The target is a leucine rich repeat (LRR) protein from Bacteroidota.

Target sequence: MNEKKFSKEEQKFWQRYFRIEKLEDIPQEWSILGGYGFGDDQTDEYIYFVSLRVPILREIILKESYVTDEGVKHMSVFEELKLLYLRKHKAITKKSIPYFNEMKSLESLNITKTNITLTDLHELLDNQNLREVFIDSEENEENILEKAFALKERMPNCNIYLDTCFTTENNGDPIDPIF

Starting minibinder sequence: RRTFEERQILHEIYRQVQEEFGDFPEALKKNLEAVRAAFVEKAKENGIKDPEEAFDELKKMVEDFLK

The two are predicted to dock like this:
Amino acid sequence: MNEKKFSKEEQKFWQRYFRIEKLEDIPQEWSILGGYGFGDDQTDEYIYFVSLRVPILREIILKESYVTDEGVKHMSVFEELKLLYLRKHKAITKKSIPYFNEMKSLESLNITKTNITLTDLHELLDNQNLREVFIDSEENEENILEKAFALKERMPNCNIYLDTCFTTENNGDPIDPIF
Amino acid sequence: RRTFEERQILHEIYRQVQEEFGDFPEALKKNLEAVRAAFVEKAKENGIKDPEEAFDELKKMVEDFLK
């Protein structure tokens, strides 16, 4: 934590979403942000305020939120972040991939139905801790298999799961994201 | 409405049950009653209000995420 008291906007945030009045009452380790009960109202600012105060957050599961690449930037500060489910976030683009690379605990990344393509991952993604990545194929070309194979060579411990093409390990059958 | 603390606990229970039965969408299709029983037992052990309702909420959320 870098600041000892709430700004006016931050105080409204913590009171509104968590009924928290004092900085010392903010839980320092979270198992989950999102998931149950918060619908689609997370924004980049929501992630920012959490990132200022919570050092350890293990999973982020967002359903049709307002988060963009800027929110993903804020997520890169969380220690122990191992699962990031961002399906259906069209404001998330290849600009986020450098942040995914910085997330050294990240094991599971779902970016299906975002504005990130397999080509973008092929060019930019390199995170040796990743164990699975879910991505849509946006290209209708033979290069899909070559790009997926090149990613597997780069990250040999990572399974690549494609909605429209087989993965290097799943005989081409797409699977639903882990929830 | 579930509190912040309840959501953290329920998420941990979800992962524990998933570790036992496999990925939840498939586990729900193949082993619904066993998955429900394991989840509800853990929810009761952790003082979760309305454990059966908590399972139904989770099941619906998983199904909604698959759409």

All structures here are generated by a model, and the effects on binding are predicted from them rather than measured.

Q: What does M61K+F65L do to the starting binder, our initial reference? Both positions lie in helix 4, where M61 rests on target Y36 and F65 on target I61, K63 and Y85.

A: The pair is expected to reduce affinity and is dropped. The model cannot place the variant reliably. A charge beside the Y36 ring may be unfavorable, but neither change is tested alone.

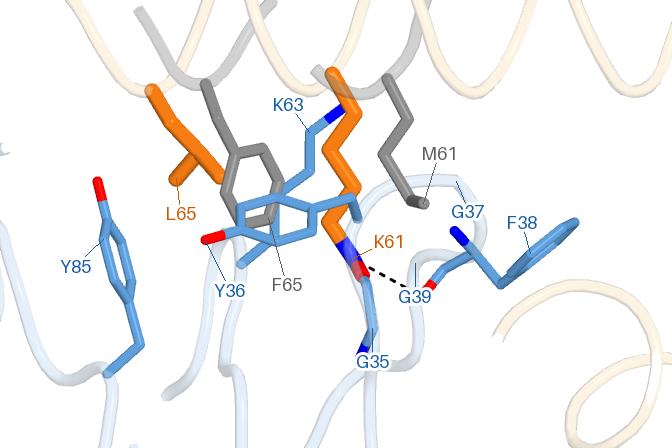
M61K and F65L near target Y36, K63 and Y85, with old side chains gray, new ones orange and target residues blue. Throughout, dashed lines are the polar contacts of just the one model drawn; the text follows the consensus of the predictions, so the two can differ.

Q: How does R7Y+F65Y fare? In helix 1, binder R7 lies against target F38, while binder F65 covers target I61, K63 and Y85.

A: It is inferior by the score, so the reference stands. No dependable binding mode emerges. Tyrosine adds a hydroxyl to the ring at 65, which may be awkward to bury near target I61.

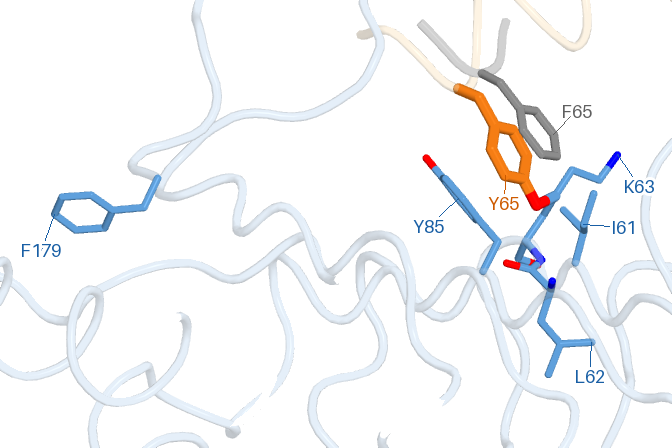
F65Y beside target I61, K63 and Y85.

Q: What about D23Q+M61K? Binder D23 is a loop residue with no consistent target contact, and M61 leans on target Y36.

A: These changes are expected to reduce affinity and are not kept. The binder's placement is uncertain. M61K is common to this variant and the first, which casts suspicion on the lysine without proving it responsible.

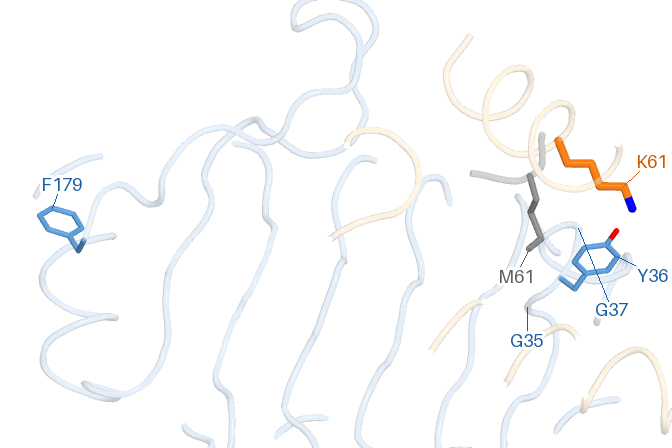
M61K with target G35, Y36 and G37.

Q: What follows from R7K+M61A, which changes the binder residues touching target F38 and Y36, respectively?

A: The variant is about level by the score, and the reference stays. The binder sits differently, with K7 grazing target G37, F38 and D40, and A61 still meeting target Y36. A small nonpolar residue at 61 thus seems tolerable, at least in this arrangement.

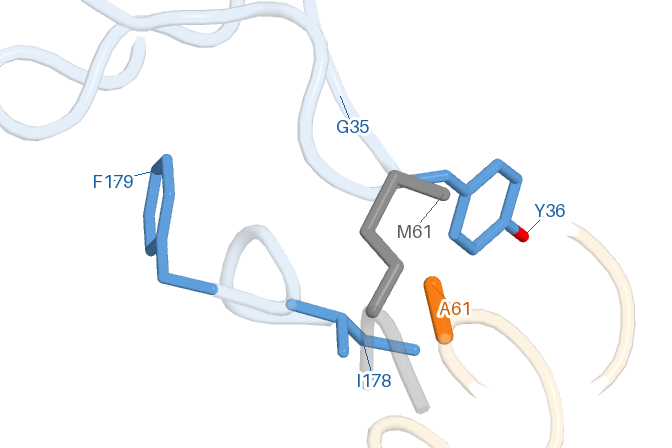
M61A next to target G35 and Y36.

Q: How does helix 1 respond to L10D+R15Q? Binder L10 has no regular partner on the target, whereas R15 forms a salt bridge with target E59.

A: A large reduction in affinity is expected, and both changes are discarded. There is no trustworthy structure to inspect. Neutral glutamine cannot keep the salt bridge, and aspartate tends to destabilize helices, so either could contribute.

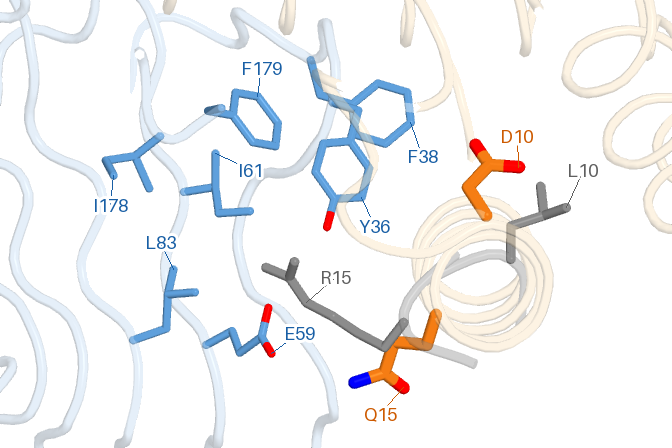
L10D and R15Q with target Y36, F38 and E59.

Q: What is the effect of F24L+F65Y? Binder F24, in helix 2, makes no lasting target contact, and F65 sits against target I61, K63 and Y85.

A: By the score this variant is inferior, leaving the starting design in place. Its contacts cannot be assigned reliably. Both variants carrying F65Y have fallen short, though shrinking F24 could also disturb the binder's own packing.

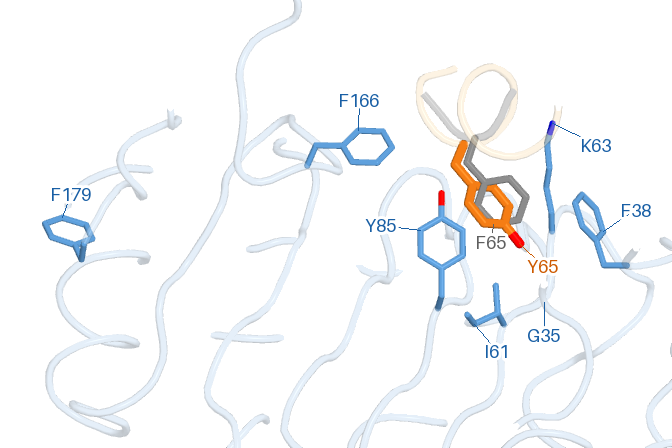
F65Y among target I61, K63, Y85 and F166.

Q: What happens with E26D+F65L? Binder E26, in helix 2, has no consistent target contact, while F65 lies on target I61, K63 and Y85.

A: The pair is expected to enhance affinity and becomes the reference. The binder shifts, and D26 meets target T168 and G172. L65 rests on target I61 and Y85, with a backbone hydrogen bond to the latter. Elsewhere, binder D23 gains a hydrogen bond to target T167, and target Y36 gains packing from binder E57 and a backbone hydrogen bond with binder A54. The shorter side chains may let the binder settle more snugly, but the credit belongs to the pair, and F65L also appeared in an inferior variant.

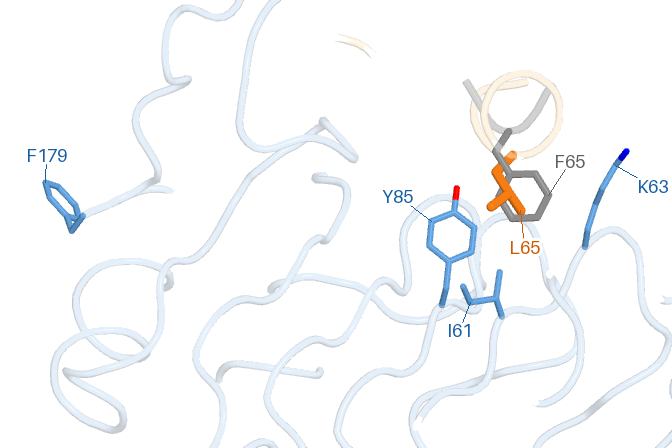
F65L alongside target I61, K63 and Y85.

Q: How does F4L+L66Q compare with this new reference? Binder F4, in helix 1, nestles against target F18, P27 and W30, and L66, in helix 4, touches target F166.

A: It is far inferior by the score and is set aside. The model settles on no clear arrangement. Leucine may fill the aromatic and proline patch less well than a phenyl ring, although L66Q could share the cost.

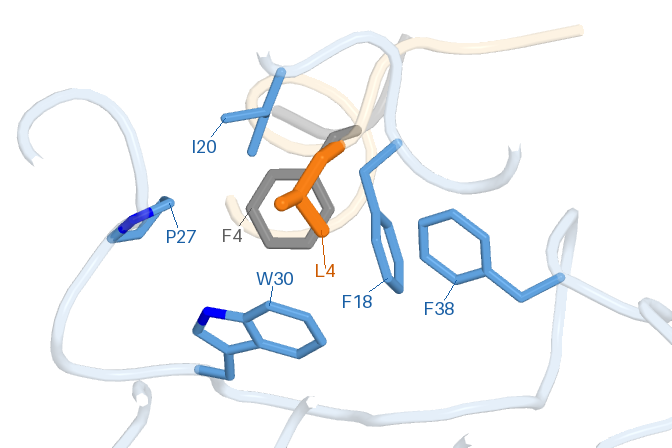
F4L with target F18, P27 and W30.

Q: And D26E+E53K? Binder D26 contacts target T168 and G172, while E53, in helix 4, has no steady partner there.

A: This variant is expected to reduce affinity sharply, so D26 and E53 remain. No reliable complex is predicted. The longer glutamate may fit the target loop poorly, or the charge reversal at 53 may upset the binder's electrostatics.

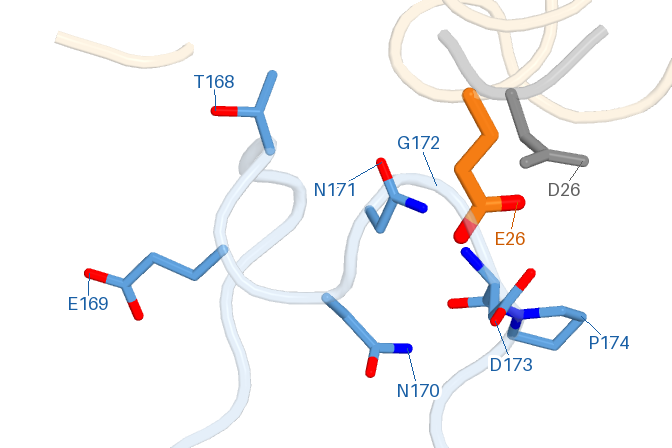
D26E beside the target stretch from T168 to P174.

Q: What does F4L+E12N do? Both sit in helix 1, with F4 against target F18, P27 and W30, and E12 touching and hydrogen bonding to target S31.

A: Predicted affinity falls steeply, and the reference holds. The variant cannot be positioned with confidence. Another large loss involving F4L suggests that the ring matters, though asparagine at 12 may also be too short to reach S31.

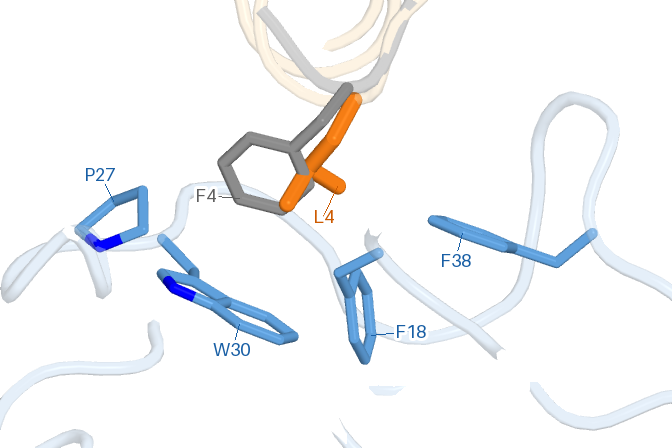
F4L near target F18, P27 and W30, with the variant laid onto the earlier design's pose.

Q: How does R1K+L65F turn out? R1, at the binder's tip, has no stable target contact. L65 touches target I61 and Y85 and makes a backbone hydrogen bond with Y85.

A: The result is greatly inferior by the score and is not retained. Its binding mode is unresolved. Since R1K is a conservative change, the likelier explanation is that phenylalanine is too bulky for the shifted interface.

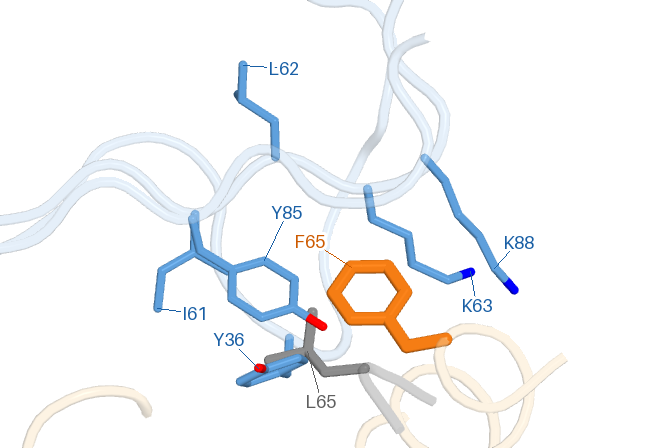
L65F with target I61, K63, Y85 and K88.

Q: What comes of R15Y+E57F? Binder R15 lies against target E59 in a salt bridge, and E57, in helix 4, rests on target Y36.

A: The changes are expected to reduce affinity substantially, and neither is adopted. New contacts are too uncertain to describe. As with R15Q, the positive charge facing E59 is gone, a plausible cause that cannot be separated from the accompanying change.

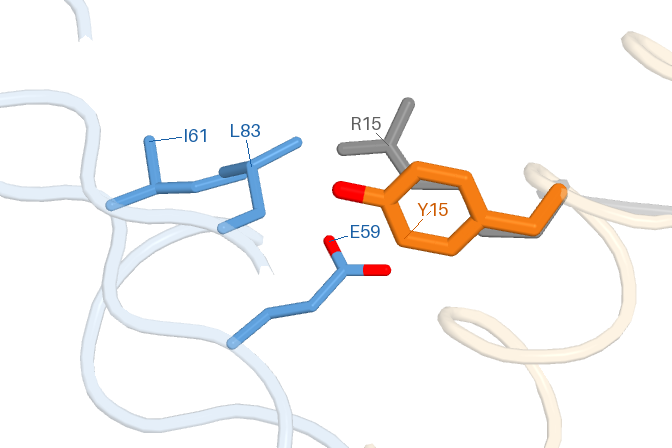
R15Y near target E59, I61 and L83, superimposed on the earlier design's pose.

Q: Where does K29E+M61K stand? In helix 2, binder K29 touches and hydrogen bonds to target N170, while M61 covers target G35 and Y36.

A: It is far inferior by the score, and the reference is unchanged. The model offers no convincing placement. Every variant with M61K has lost ground, consistent with a preference for nonpolar packing there. Glutamate at 29 may also suit the target loop poorly, since it lacks lysine's ability to donate hydrogen bonds.

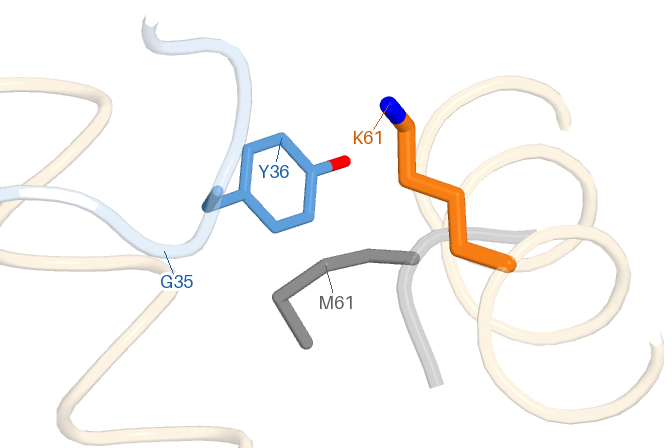
M61K by target G35 and Y36, with the variant placed in the earlier design's pose.

Q: What about R7Q+D23Q? Binder R7 now only brushes target I32, Y36, G37 and F38, and D23 hydrogen bonds to target T167.

A: This variant is superior by the score and takes over as the reference. Q7 lightly touches target I32, Y36 and G37, and Q23 skims target F166, T167 and T168. Binder D64 loses its packing and salt bridge with target K63. These contacts do not explain the gain.

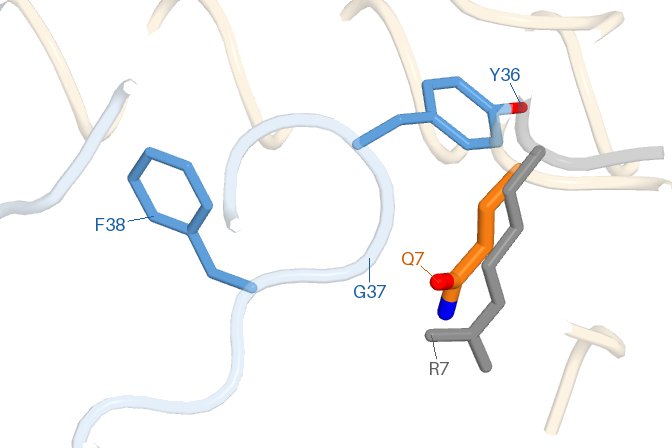
R7Q next to target Y36, G37 and F38.

Q: How does L10V+L66Q fare? In the current reference, binder L10 lies against target Y36 and L66 against target F166.

A: It is expected to enhance affinity, and both changes are carried forward. V10 and Q66 keep the same partners. Binder Q7 and H11 now press against target Y36, and H11 also hydrogen bonds to it. Meanwhile, binder A54 and E57 lose their contacts with Y36, and binder D26 leaves target G172. The smaller valine may let helix 1 close around Y36. Because Q66 is tolerated here, F4L looks the likelier cause of the F4L+L66Q loss.

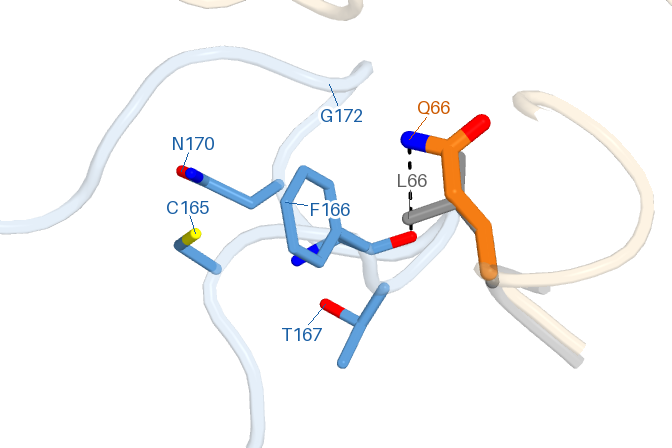
L66Q beside target F166, T167 and N170.

Q: What happens in helix 4 with L65E+Q66W? Binder L65 rests on target I61 and Y85, with a backbone hydrogen bond to Y85, and Q66 touches target F166.

A: A large drop in affinity is expected, so the reference is kept. E65 touches and hydrogen bonds to target Y85 and forms a salt bridge and a backbone hydrogen bond with target R87, but no longer meets I61. W66 stays on F166. The binder shifts, gaining contacts with target Y17, R19 and T167, while its Q7 leaves target Y36 and its H11 loses the hydrogen bond to Y36 and packing on target S31. The new contacts apparently cannot repay those losses.

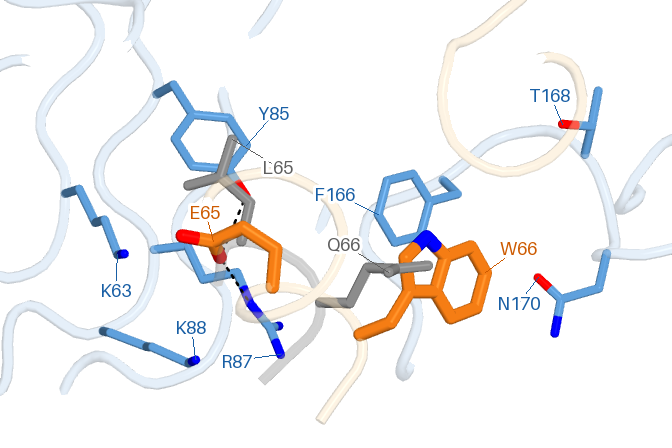
L65E and Q66W near target Y85, R87 and F166, with the old binder laid onto the new pose.

Q: What does L65Y+Q66N do at the same positions, where L65 meets target I61 and Y85, and Q66 meets target F166?

A: By the score it is inferior, and it is not taken up. Y65 lies on target I61 and F166, keeping the backbone hydrogen bond to Y85 but not the packing against it. N66 touches F166 and adds a backbone hydrogen bond with target R87. Leucine may simply fit between I61 and Y85 better than a ring does, though the shorter side chain at 66 could also matter.

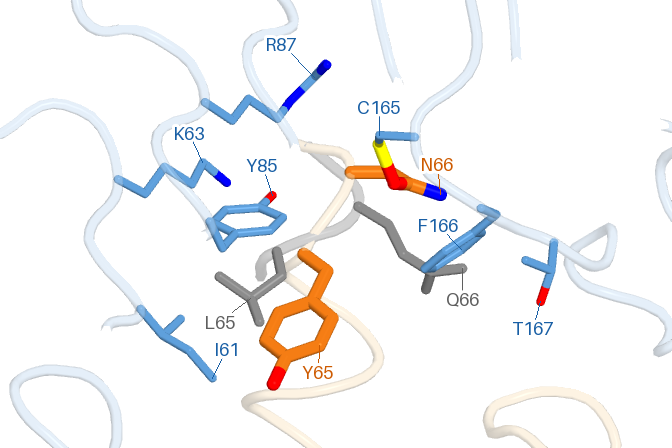
L65Y and Q66N among target I61, Y85, R87 and F166.

Q: How does R15N+L65E compare? Binder R15 makes the salt bridge with target E59, and L65 has its packing on target I61 and Y85 and its backbone hydrogen bond to Y85.

A: The pair is expected to reduce affinity greatly and is rejected. N15 has no consistent target contact. E65 forms salt bridges with target K63 and R87, a hydrogen bond to target Y85 and a backbone hydrogen bond with target K88. The binder moves, bringing its R1 against target Y17, into a salt bridge with target D41 and close to the like charge of target R16. Binder Q7 and V10 lose target Y36, and binder H11 loses target S31. Again, new charge pairs seem a poor trade for nonpolar packing and a well-seated helix 1.

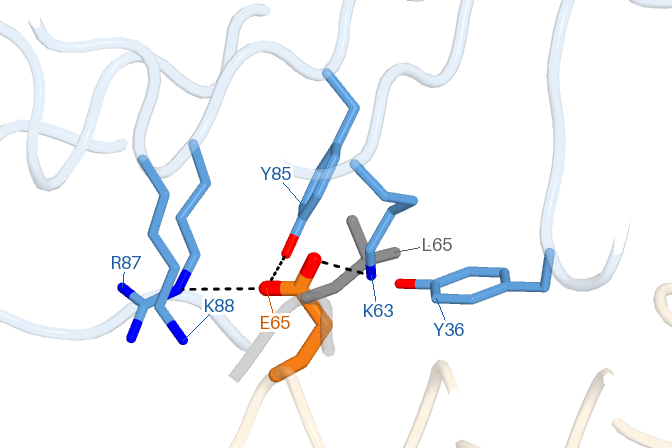
L65E near target K63, Y85, R87 and K88, with the old binder superimposed on the new pose.

Q: Which design is best overall?

A: It is the one carrying R7Q+L10V+D23Q+E26D+F65L+L66Q. It is far superior to the start by the score, and its interface is predicted with confidence.

Final sequence: RRTFEEQQIVHEIYRQVQEEFGQFPDALKKNLEAVRAAFVEKAKENGIKDPEEAFDELKKMVEDLQK

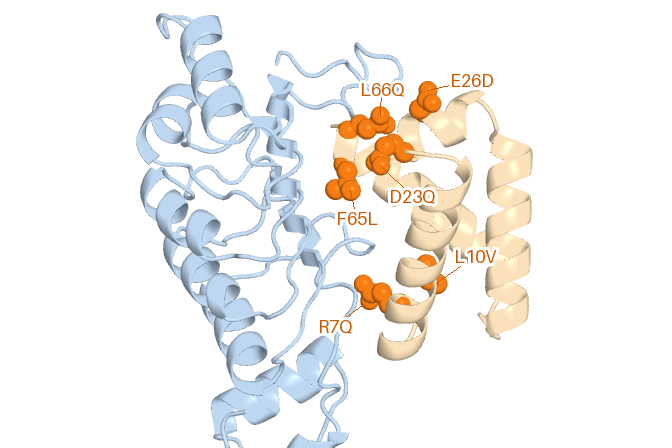
The whole final complex, with the target pale blue, the binder pale orange and side chains that differ from the start as orange spheres.

Q: What does this target want from a binder?

A: Since the changes all come in pairs, preferences at single positions are inferences. In helix 1, the predictions favor an aromatic ring at 4 against target F18, P27 and W30, and arginine at 15 opposite target E59. Between them, binder Q8 hydrogen bonds to the target backbone at S31 and I32, H11 to target Y36 and E59, and E12 to target S31, although Q8 and H11 are never varied.

Target Y36 is a hub, enclosed by binder Q7, V10, H11, L58 and M61. The predictions favor uncharged residues here, including a compact valine at 10 and a nonpolar side chain at 61. Further along helix 4, they favor leucine at 65 on target I61 and Y85, together with aspartate at 26 in helix 2. Binder P25 and Q66 rest on target F166, and binder K29 donates a hydrogen bond to the backbone of target N171.

The predictions disfavor variants that replace the ring at 4, remove the charge at 15, put lysine at 61, or swap leucine at 65 for an aromatic or acidic residue. Extra salt bridges are not expected to enhance affinity when they come at the expense of the packing around target I61 and Y36.